# Nanobody mutations against a cupin type-2 domain-containing protein

Target, a cupin type-2 domain-containing protein: MESKAKETQTRPREIVRVLYDYELKSAPGKSIIALELEYPPNGFTPPHRHGGATVMALVTEGHILSGMNGNPPKVYEVGESFIEQPGCHHTVGETNSQHKRAKAIAVFFVDTEVVRQGYEGLTILDKGW

Starting nanobody (VHH), numbered sequentially along the chain: EVQLVESGGGLVQPGGSLRLSCAASGFTFSSYLMGWFRQAPGQEREFVAWITPGGSRTYYSDSAKGRFTISRDNAKNTVYLQMNSLKPEDTGVYFCAKITFTLPPTRWYASWGQGTQVTVSS

Backbone model:
């Protein structure tokens, strides 16, 4: 019978690992959290917001199509970066390839309280996801 | 190939202590969040503790907080669980895990070891 691997309508999600997690001494009450995101071929992150964080993303491998706040999405290459200010709606986030993976480092500047119990508060998916 | 080998389990009396170890290979150990989970017979595997790649932050389940300490030695590719004040309800198989996730981390991807048995009884 069909397996979940045959669901061609389902695009793969990103794979995330934590790189860095520290409370900022220079900005008390704030933390810096660094994540590496890997997008498999045809991978994506659903539309989302980041819980009041400022996020800087830097492409480290491949190409990422990224769009925010209803603006047309743009392709970012290795070495290029984009910023999500507090309240940003990240509407498109995906590898720009059906054959190659992409990677980015996302650095979050966020209230320490948001991450005191873990990382769930860093990303809030749109309803329906 | 990711390999995780747990050790240090055994039979212990209530109130006793054990230190579990997990030797890791086949991946860049220092780059991953690592954790401990446990499973009692007939129960689902449950979260016990996890630790960030650099060791700067640790997280515990309610049942583990105050009694258990997770640590890691990145030079030895080893993660530890020091378990103090053990209770019969801590009995189970303890698994080391290499952890990644999606955003938000409501879906975890864990590579597991074979586990080490901890039995707490009189």
């Amino acid at each position: 019978m069909e397996s979940k691997a045959k669901e061609t309508q389902t695009r793969p999600r990103e794979i995330v690992r934590v790189l860095y997690d520290y409370e900022l001494k220079s900005a008390p009450g704030k933390s810096i959290i660094a994540l590496e995101l890997e997008y498999p071929p045809n991978g994506f992150t659903p539309p989302h917001r980041h819980g009041g964080a400022t996020v800087m993303a830097l492409v480290t491998e491949g190409h990422i199509l990224s769009g925010m706040n209803g603006n047309p999405p743009k392709v970012y290459e290795v070495g290029e970066s984009f910023i999500e200010q507090p309240g940003c709606h990240h509407t498109v986030g995906e590898t720009n390839s059906q054959h190659k993976r992409a990677k980015a480092i996302a650095v979050f500047f966020v209230d320490t309280e948001v991450v005191r119990q873990g990382y769930e508060g860093l990303t809030i998916l749109d309803k329906g996801w | 190939e990711v390999q995780l080998v747990e050790s240090g389990g055994g039979l212990v009396q209530p109130g006793g202590s054990l230190r579990l170890s997990c030797a890791a290979s086949g991946f860049t150990f220092s780059s991953y969040l690592m954790g401990w989970f446990r499973q009692a017979p007939g129960q689902e595997r449950e979260f016990v503790a996890w630790i960030t790649p650099g060791g700067s932050r640790t997280y515990y389940s309610d049942s583990a907080k105050g009694r258990f300490t997770i640590s890691r030695d990145n030079a030895k590719n080893t993660v530890y669980l020091q378990m103090n004040s053990l209770k019969p309800e801590d009995t189970g198989v303890y698994f080391c895990a290499k952890i990644t996730f999606t955003l938000p981390p409501t879906r975890w991807y864990a590579s597991w070891g074979q586990g080490t048995q901890v039995t707490v009884s009189s």

All structures and binding outcomes here were predictions, with no experimental measurements behind them.

## Y59N

Y59N, in CDR2, left predicted binding about the same, so the starting design remained the reference, the best so far and the basis for the next mutant. Tyr59 had hydrogen-bonded to the target's Asp21 and lain against its Gln117, Gly118 and Tyr119. The smaller Asn59 instead made a hydrogen bond to the Gln117 backbone, suggesting that the aromatic ring was dispensable.

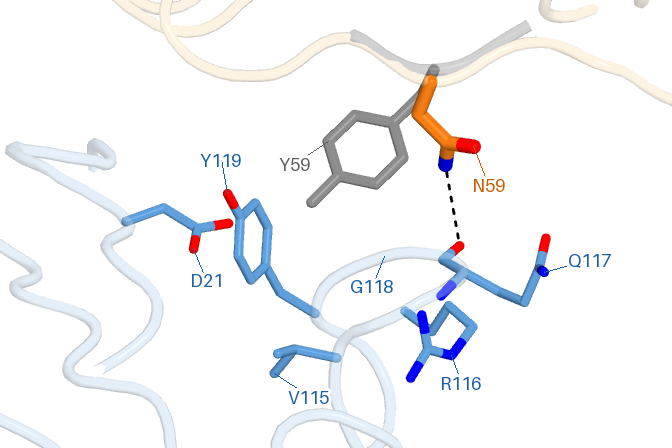
Y59N, with the old side chain in gray, the new one in orange, and target residues including Asp21, Gln117 and Tyr119 in blue. Only one of the repeated predictions is pictured each time, with dashes for its possible hydrogen bonds; the description keeps to bonds found in a majority of the models.

## L33M and L103Q

Pairing L33M in CDR1 with L103Q in CDR3 made predicted binding much weaker, and both were dropped. Leu33 had touched the target's Val18, while Leu103 had rested against its Glu14, Val16, Leu37 and Thr123. The mutant could not be placed reliably. A polar amide may have suited Leu103's largely hydrophobic surroundings poorly, but the two effects were not separated.

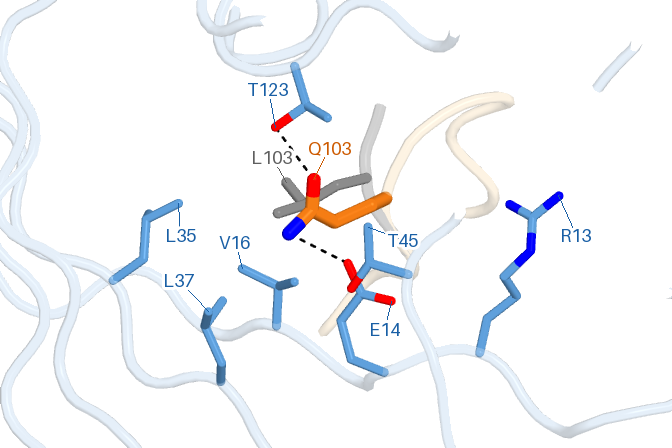
L103Q among target residues including Val16, Leu35, Leu37 and Thr123.

## T52S

The CDR2 mutant T52S was about level with the reference by the score and was not kept. Like threonine, serine only grazed the target's Asp21 and Tyr119. With the methyl group gone, nearby packing shifted: the binder's Leu33 reached target Tyr119, and its Trp50 replaced Tyr59 against target Gly118.

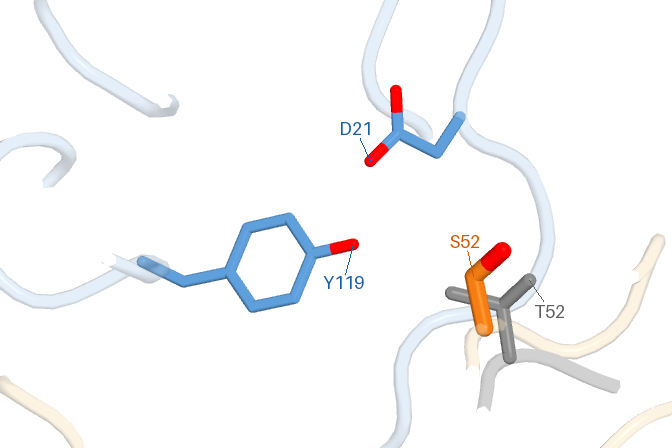
T52S beside the target's Asp21 and Tyr119.

## P105N

With P105N in CDR3, the modelled interface deteriorated, so proline stayed. Its ring had leaned on the target's helical residues Tyr119 and Glu120. No dependable pose emerged for the mutant, but a flexible, polar asparagine plausibly gave up both nonpolar contact and loop rigidity.

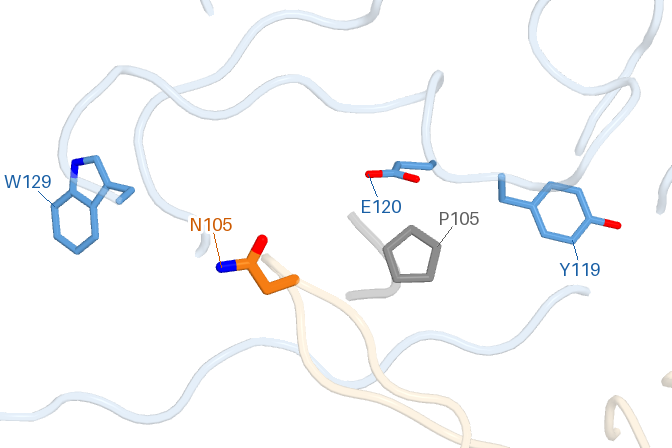
P105N laid onto the reference pose, near the target's Tyr119, Glu120 and Trp129.

## T100D

By the model, the CDR3 mutant T100D was far less likely to bind, and it was discarded. Thr100 had packed against Ile15 on a target strand, whereas the mutant's placement was uncertain. A carboxylate is costly to strip of water and was probably a poor partner for that hydrophobic side chain.

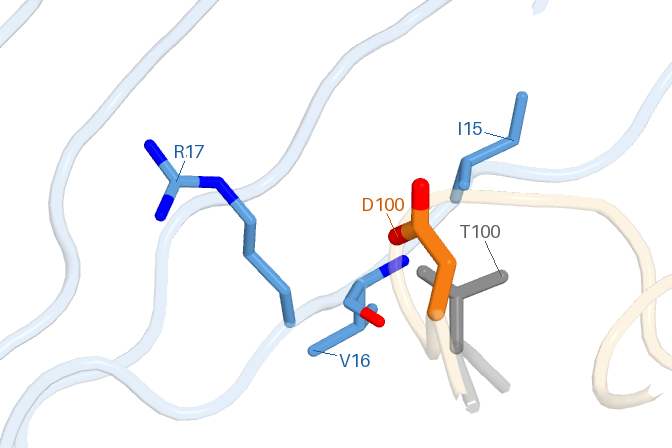
T100D overlaid on the reference pose, with the target's Ile15, Val16 and Arg17.

## R57E and Y59H

The CDR2 pair R57E and Y59H proved greatly inferior by the score and was rejected. Arg57 had formed a salt bridge with the target's Asp21 and a hydrogen bond to its Val115 backbone, and Tyr59 had also bonded to Asp21. Glutamate would be expected to repel that aspartate, although without a trustworthy pose or separate mutants, histidine's share remained unknown.

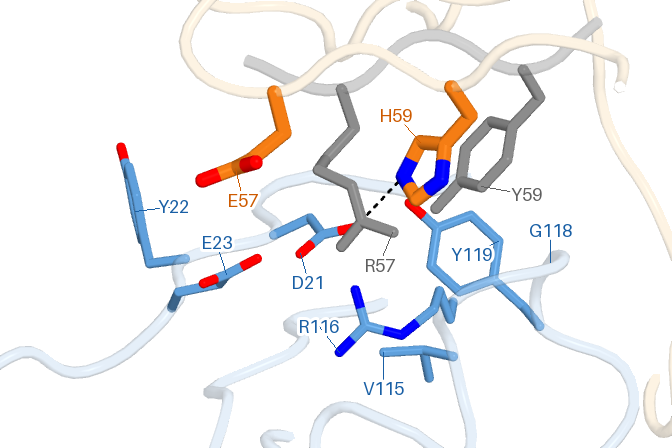
R57E and Y59H with target residues including Asp21, Glu23 and Val115.

## P104L

P104L in CDR3 caused the modelled interface to deteriorate markedly, and the reference kept its proline. Pro104 had sat against the target's Glu120, Thr123 and Leu125. The mutant's pose was too uncertain for its contacts to be compared. Leucine is also nonpolar, so the likely problem was its greater bulk or the loss of the ring that constrained the loop.

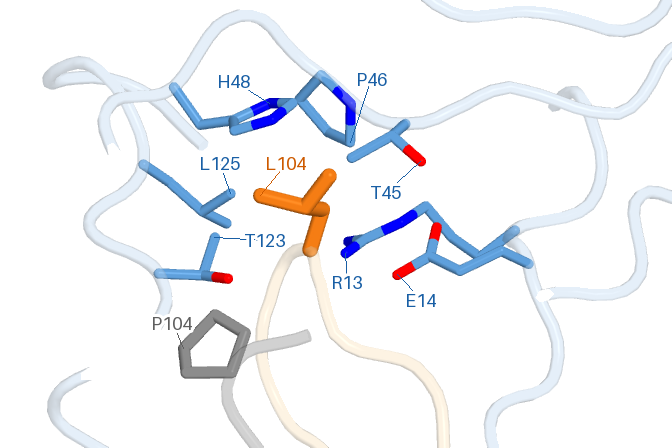
P104L laid onto the reference pose, with target residues including Arg13, Thr123 and Leu125.

## Y59M

Predicted binding was stronger with Y59M in CDR2, and this mutant became the reference. Met59 kept tyrosine's contact with the target's Gln117 but lost the packing on Gly118 and Tyr119 and the hydrogen bond to Asp21. The contacts did not explain the gain; a flexible, nonpolar side chain may simply have fitted more easily beside this target loop.

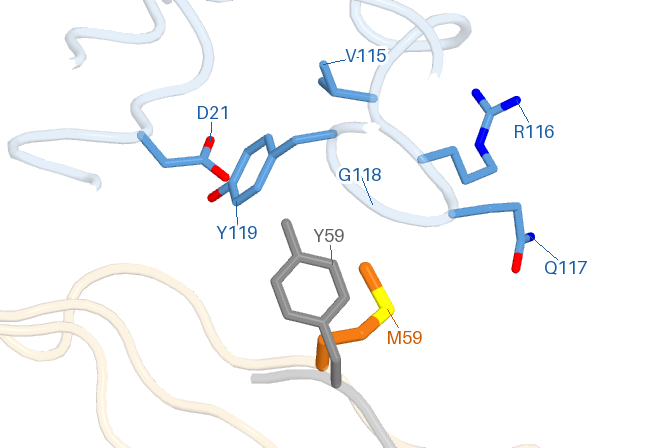
Y59M next to the target's Asp21 and its Val115 to Tyr119 segment.

## T100D on the Y59M background

Repeated with Met59 in place, T100D again weakened predicted binding sharply and was not retained. The reference still had Thr100 against the target's Ile15, and the mutant again lacked a reliable pose. The change in CDR2 had evidently not made aspartate acceptable in CDR3.

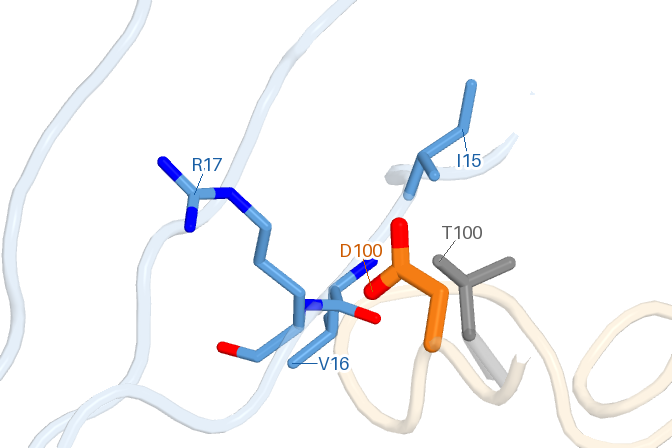
T100D superimposed on the Y59M reference pose, beside the target's Ile15, Val16 and Arg17.

## S31R

S31R, in CDR1, made no appreciable difference to predicted binding, and the reference stood. Both serine and arginine hydrogen-bonded to the target's Arg17 through their own backbone, which may explain the tolerance. Arg31 also brought a positive charge close to that target arginine, at no evident net cost.

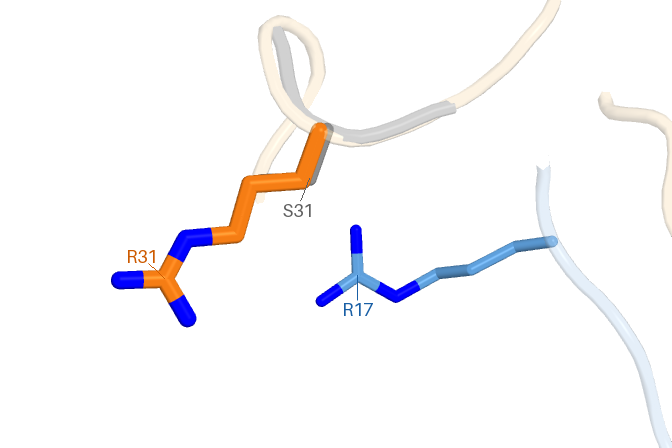
S31R alongside the target's Arg17.

## S31E and L103K

The modelled interface deteriorated severely when S31E in CDR1 was combined with L103K in CDR3, and neither was kept. Ser31 had bonded to the target's Arg17, and Leu103 had nestled against its Val16 and Leu37. The mutant's position was unresolved. A charged lysine on that nonpolar patch seemed the likelier cause, since position 31 had already tolerated a substitution, but this was not isolated.

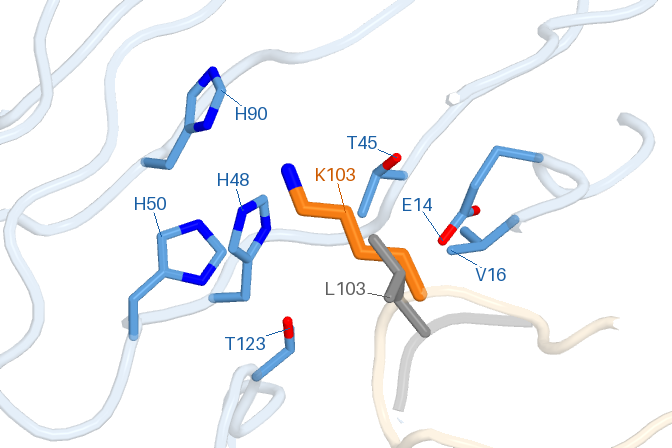
L103K with target residues including Glu14, Val16, His48 and His50.

## R57N

On its own, R57N in CDR2 made predicted binding far weaker, so arginine was retained. Asn57 still touched and hydrogen-bonded to the target's Asp21, but the salt bridge disappeared, along with bonds to the target backbone at Val115 and Arg116. The binder's Met59 gained contact with target Gly118, while its Leu103 and Pro104 lost packing on target Glu14 and Thr123, respectively. A short, neutral amide apparently could not replace arginine's charge and reach.

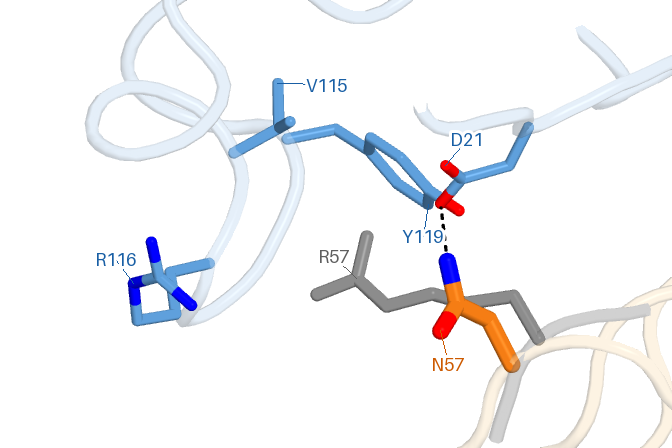
R57N facing the target's Asp21, Val115, Arg116 and Tyr119.

## G54Q

G54Q in CDR2 improved the modelled interface and joined Y59M in the reference. Gly54 had made no lasting contact, whereas Gln54 lay against Tyr22 on a target strand. The binder's Pro53, Thr100 and Leu103 also gained packing on target Leu19, Arg17 and Leu35, respectively. The added surface presumably outweighed the loss of Arg57's bond to target Arg116 and of Leu103's packing on target Glu14.

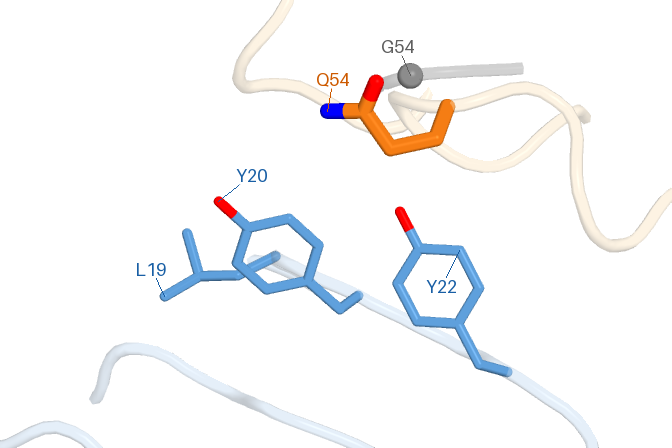
G54Q beside the target's Leu19, Tyr20 and Tyr22.

## S56V and M59E

Carrying both S56V and M59E in CDR2, this mutant was inferior by the score and was set aside. Valine lacked the hydroxyl of Ser56, and the hydrogen bond to the target's Asp21 backbone vanished, as did close packing on its Tyr22. Glu59 merely brushed target Arg116, where methionine had rested on Gln117. Either loss could have accounted for the decline.

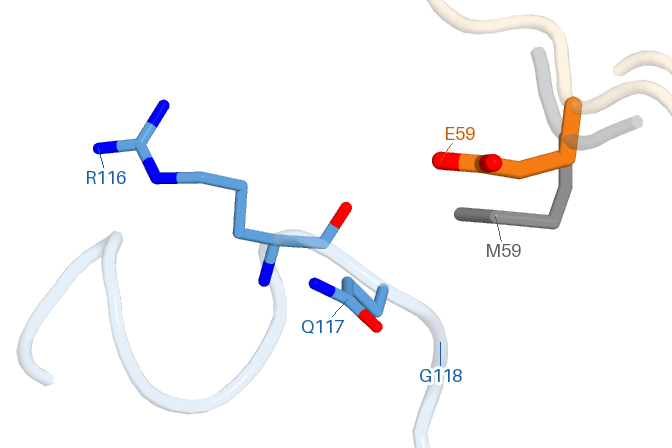
M59E near the target's Arg116, Gln117 and Gly118.

## S31P and R57G

Together, S31P in CDR1 and R57G in CDR2 left the nanobody much less likely to bind, by the model, and were discarded. No convincing pose was found. Glycine removed a side chain that in the reference formed salt bridges with the target's Asp21 and Glu23, a probable cost given R57N. Proline may also have disturbed the backbone that bonded to target Arg17.

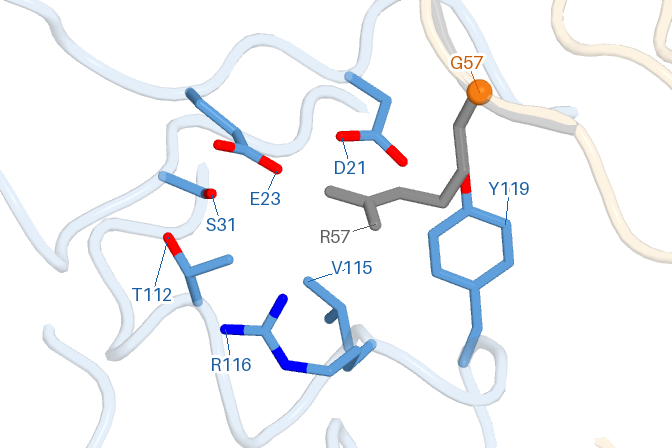
R57G laid onto the reference pose, with target residues including Asp21, Glu23 and Val115.

## T52S and A110L

Combining T52S in CDR2 with A110L in CDR3 made predicted binding much stronger, and both entered the reference. Ser52 still only skimmed the target's Asp21 and Tyr119, and neither alanine nor leucine at 110 made steady contact. Elsewhere, the binder's Leu33 gained packing on target Tyr119 and its Gln54 bonded to the target's Leu19 backbone, while Ser31 lost its backbone bond to target Arg17.

These shifts did not readily explain so large a gain. T52S had been neutral in the starting design and A110L was never tried alone, so neither could take the credit.

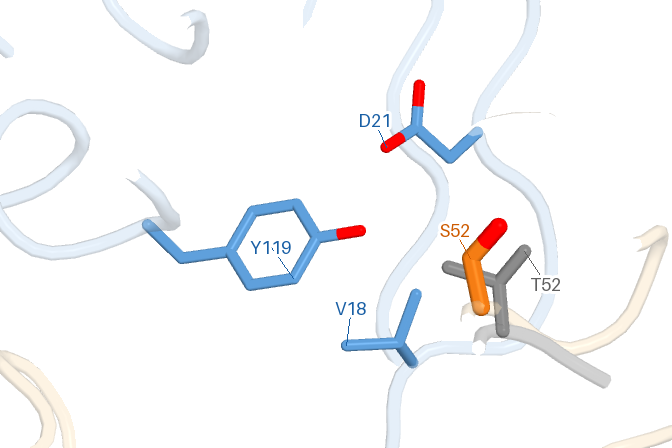
T52S with the target's Val18, Asp21 and Tyr119.

## P104Q

Predicted binding weakened with P104Q in CDR3, and the reference was unchanged. Gln104 preserved proline's contacts with the target's Thr123 and Leu125, reached its Glu120, and added hydrogen bonds to its Arg13 and Thr123. However, neighboring Leu103 lost its backbone bond to target Arg13 and its packing on Leu35, and Thr100 lost contact with target Arg17. Proline's rigidity may have been holding those neighbors in position, which would also fit the result with P104L.

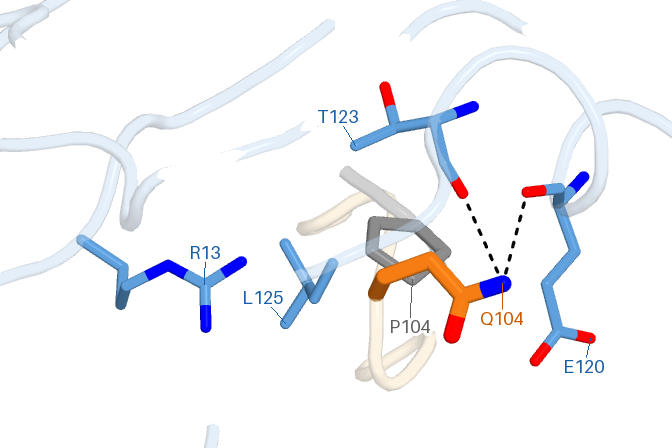
P104Q amid the target's Arg13, Glu120, Thr123 and Leu125.

## S52Y

The CDR2 mutant S52Y was far inferior by the score and was not adopted. Unlike the lightly touching serine, Tyr52 pressed against the target's Val18, Asp21 and Tyr119 and hydrogen-bonded to the last of these. Although new hydrogen bonds also appeared elsewhere, the binder's Leu33, Trp50 and Pro53 lost packing on target Tyr119, Gly118 and Leu19, respectively. The bulky ring probably made its contacts at its neighbors' expense.

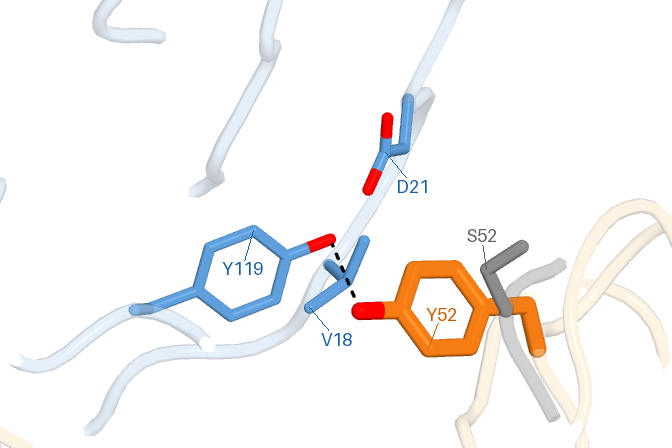
S52Y with the target's Val18, Asp21 and Tyr119.

## Y59M, G54Q, T52S and A110L together

The best design overall carried Y59M, G54Q, T52S and A110L. It was far superior to the starting nanobody by the score, and its interface was predicted with confidence.

Final nanobody: EVQLVESGGGLVQPGGSLRLSCAASGFTFSSYLMGWFRQAPGQEREFVAWISPQGSRTMYSDSAKGRFTISRDNAKNTVYLQMNSLKPEDTGVYFCAKITFTLPPTRWYLSWGQGTQVTVSS

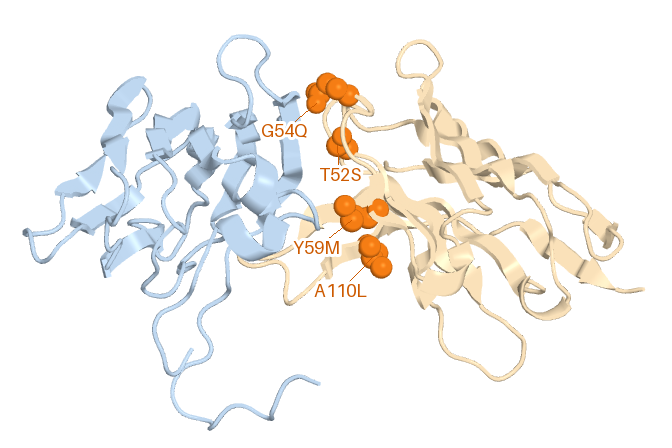
The whole final complex, with the target in pale blue, the binder in pale orange, and the side chains that differ from the start as orange spheres.

## What the predictions favored

In CDR2, the predictions favored a long, positively charged side chain at 57, where arginine paired with the target's Asp21 and Glu23. Around it they preferred a small residue at 52, glutamine at 54 to reach the target strand from Leu19 to Tyr22, and methionine at 59 against target Gln117. A hydroxyl at 56 also looked useful, although it was only tested alongside another mutation.

In CDR3, they favored uncharged threonine at 100 beside target Ile15, and prolines at 104 and 105 against the target's Tyr119 to Leu125 segment. Position 103 probably needed a hydrophobic side chain for target Val16 and Leu35, judging from two double mutants. The binder's Phe101 paired backbone to backbone with target Val16 but was never varied, and Leu110 was supported only together with Ser52.

The predictions argued against removing the arginine at 57, placing aspartate at 100, replacing either of these CDR3 prolines, or putting a bulky ring at 52. Less certainly, they also disfavored polar or charged residues at 103. As P104Q and S52Y suggested, extra contacts at one position could be a poor trade when they disturbed the packing around it.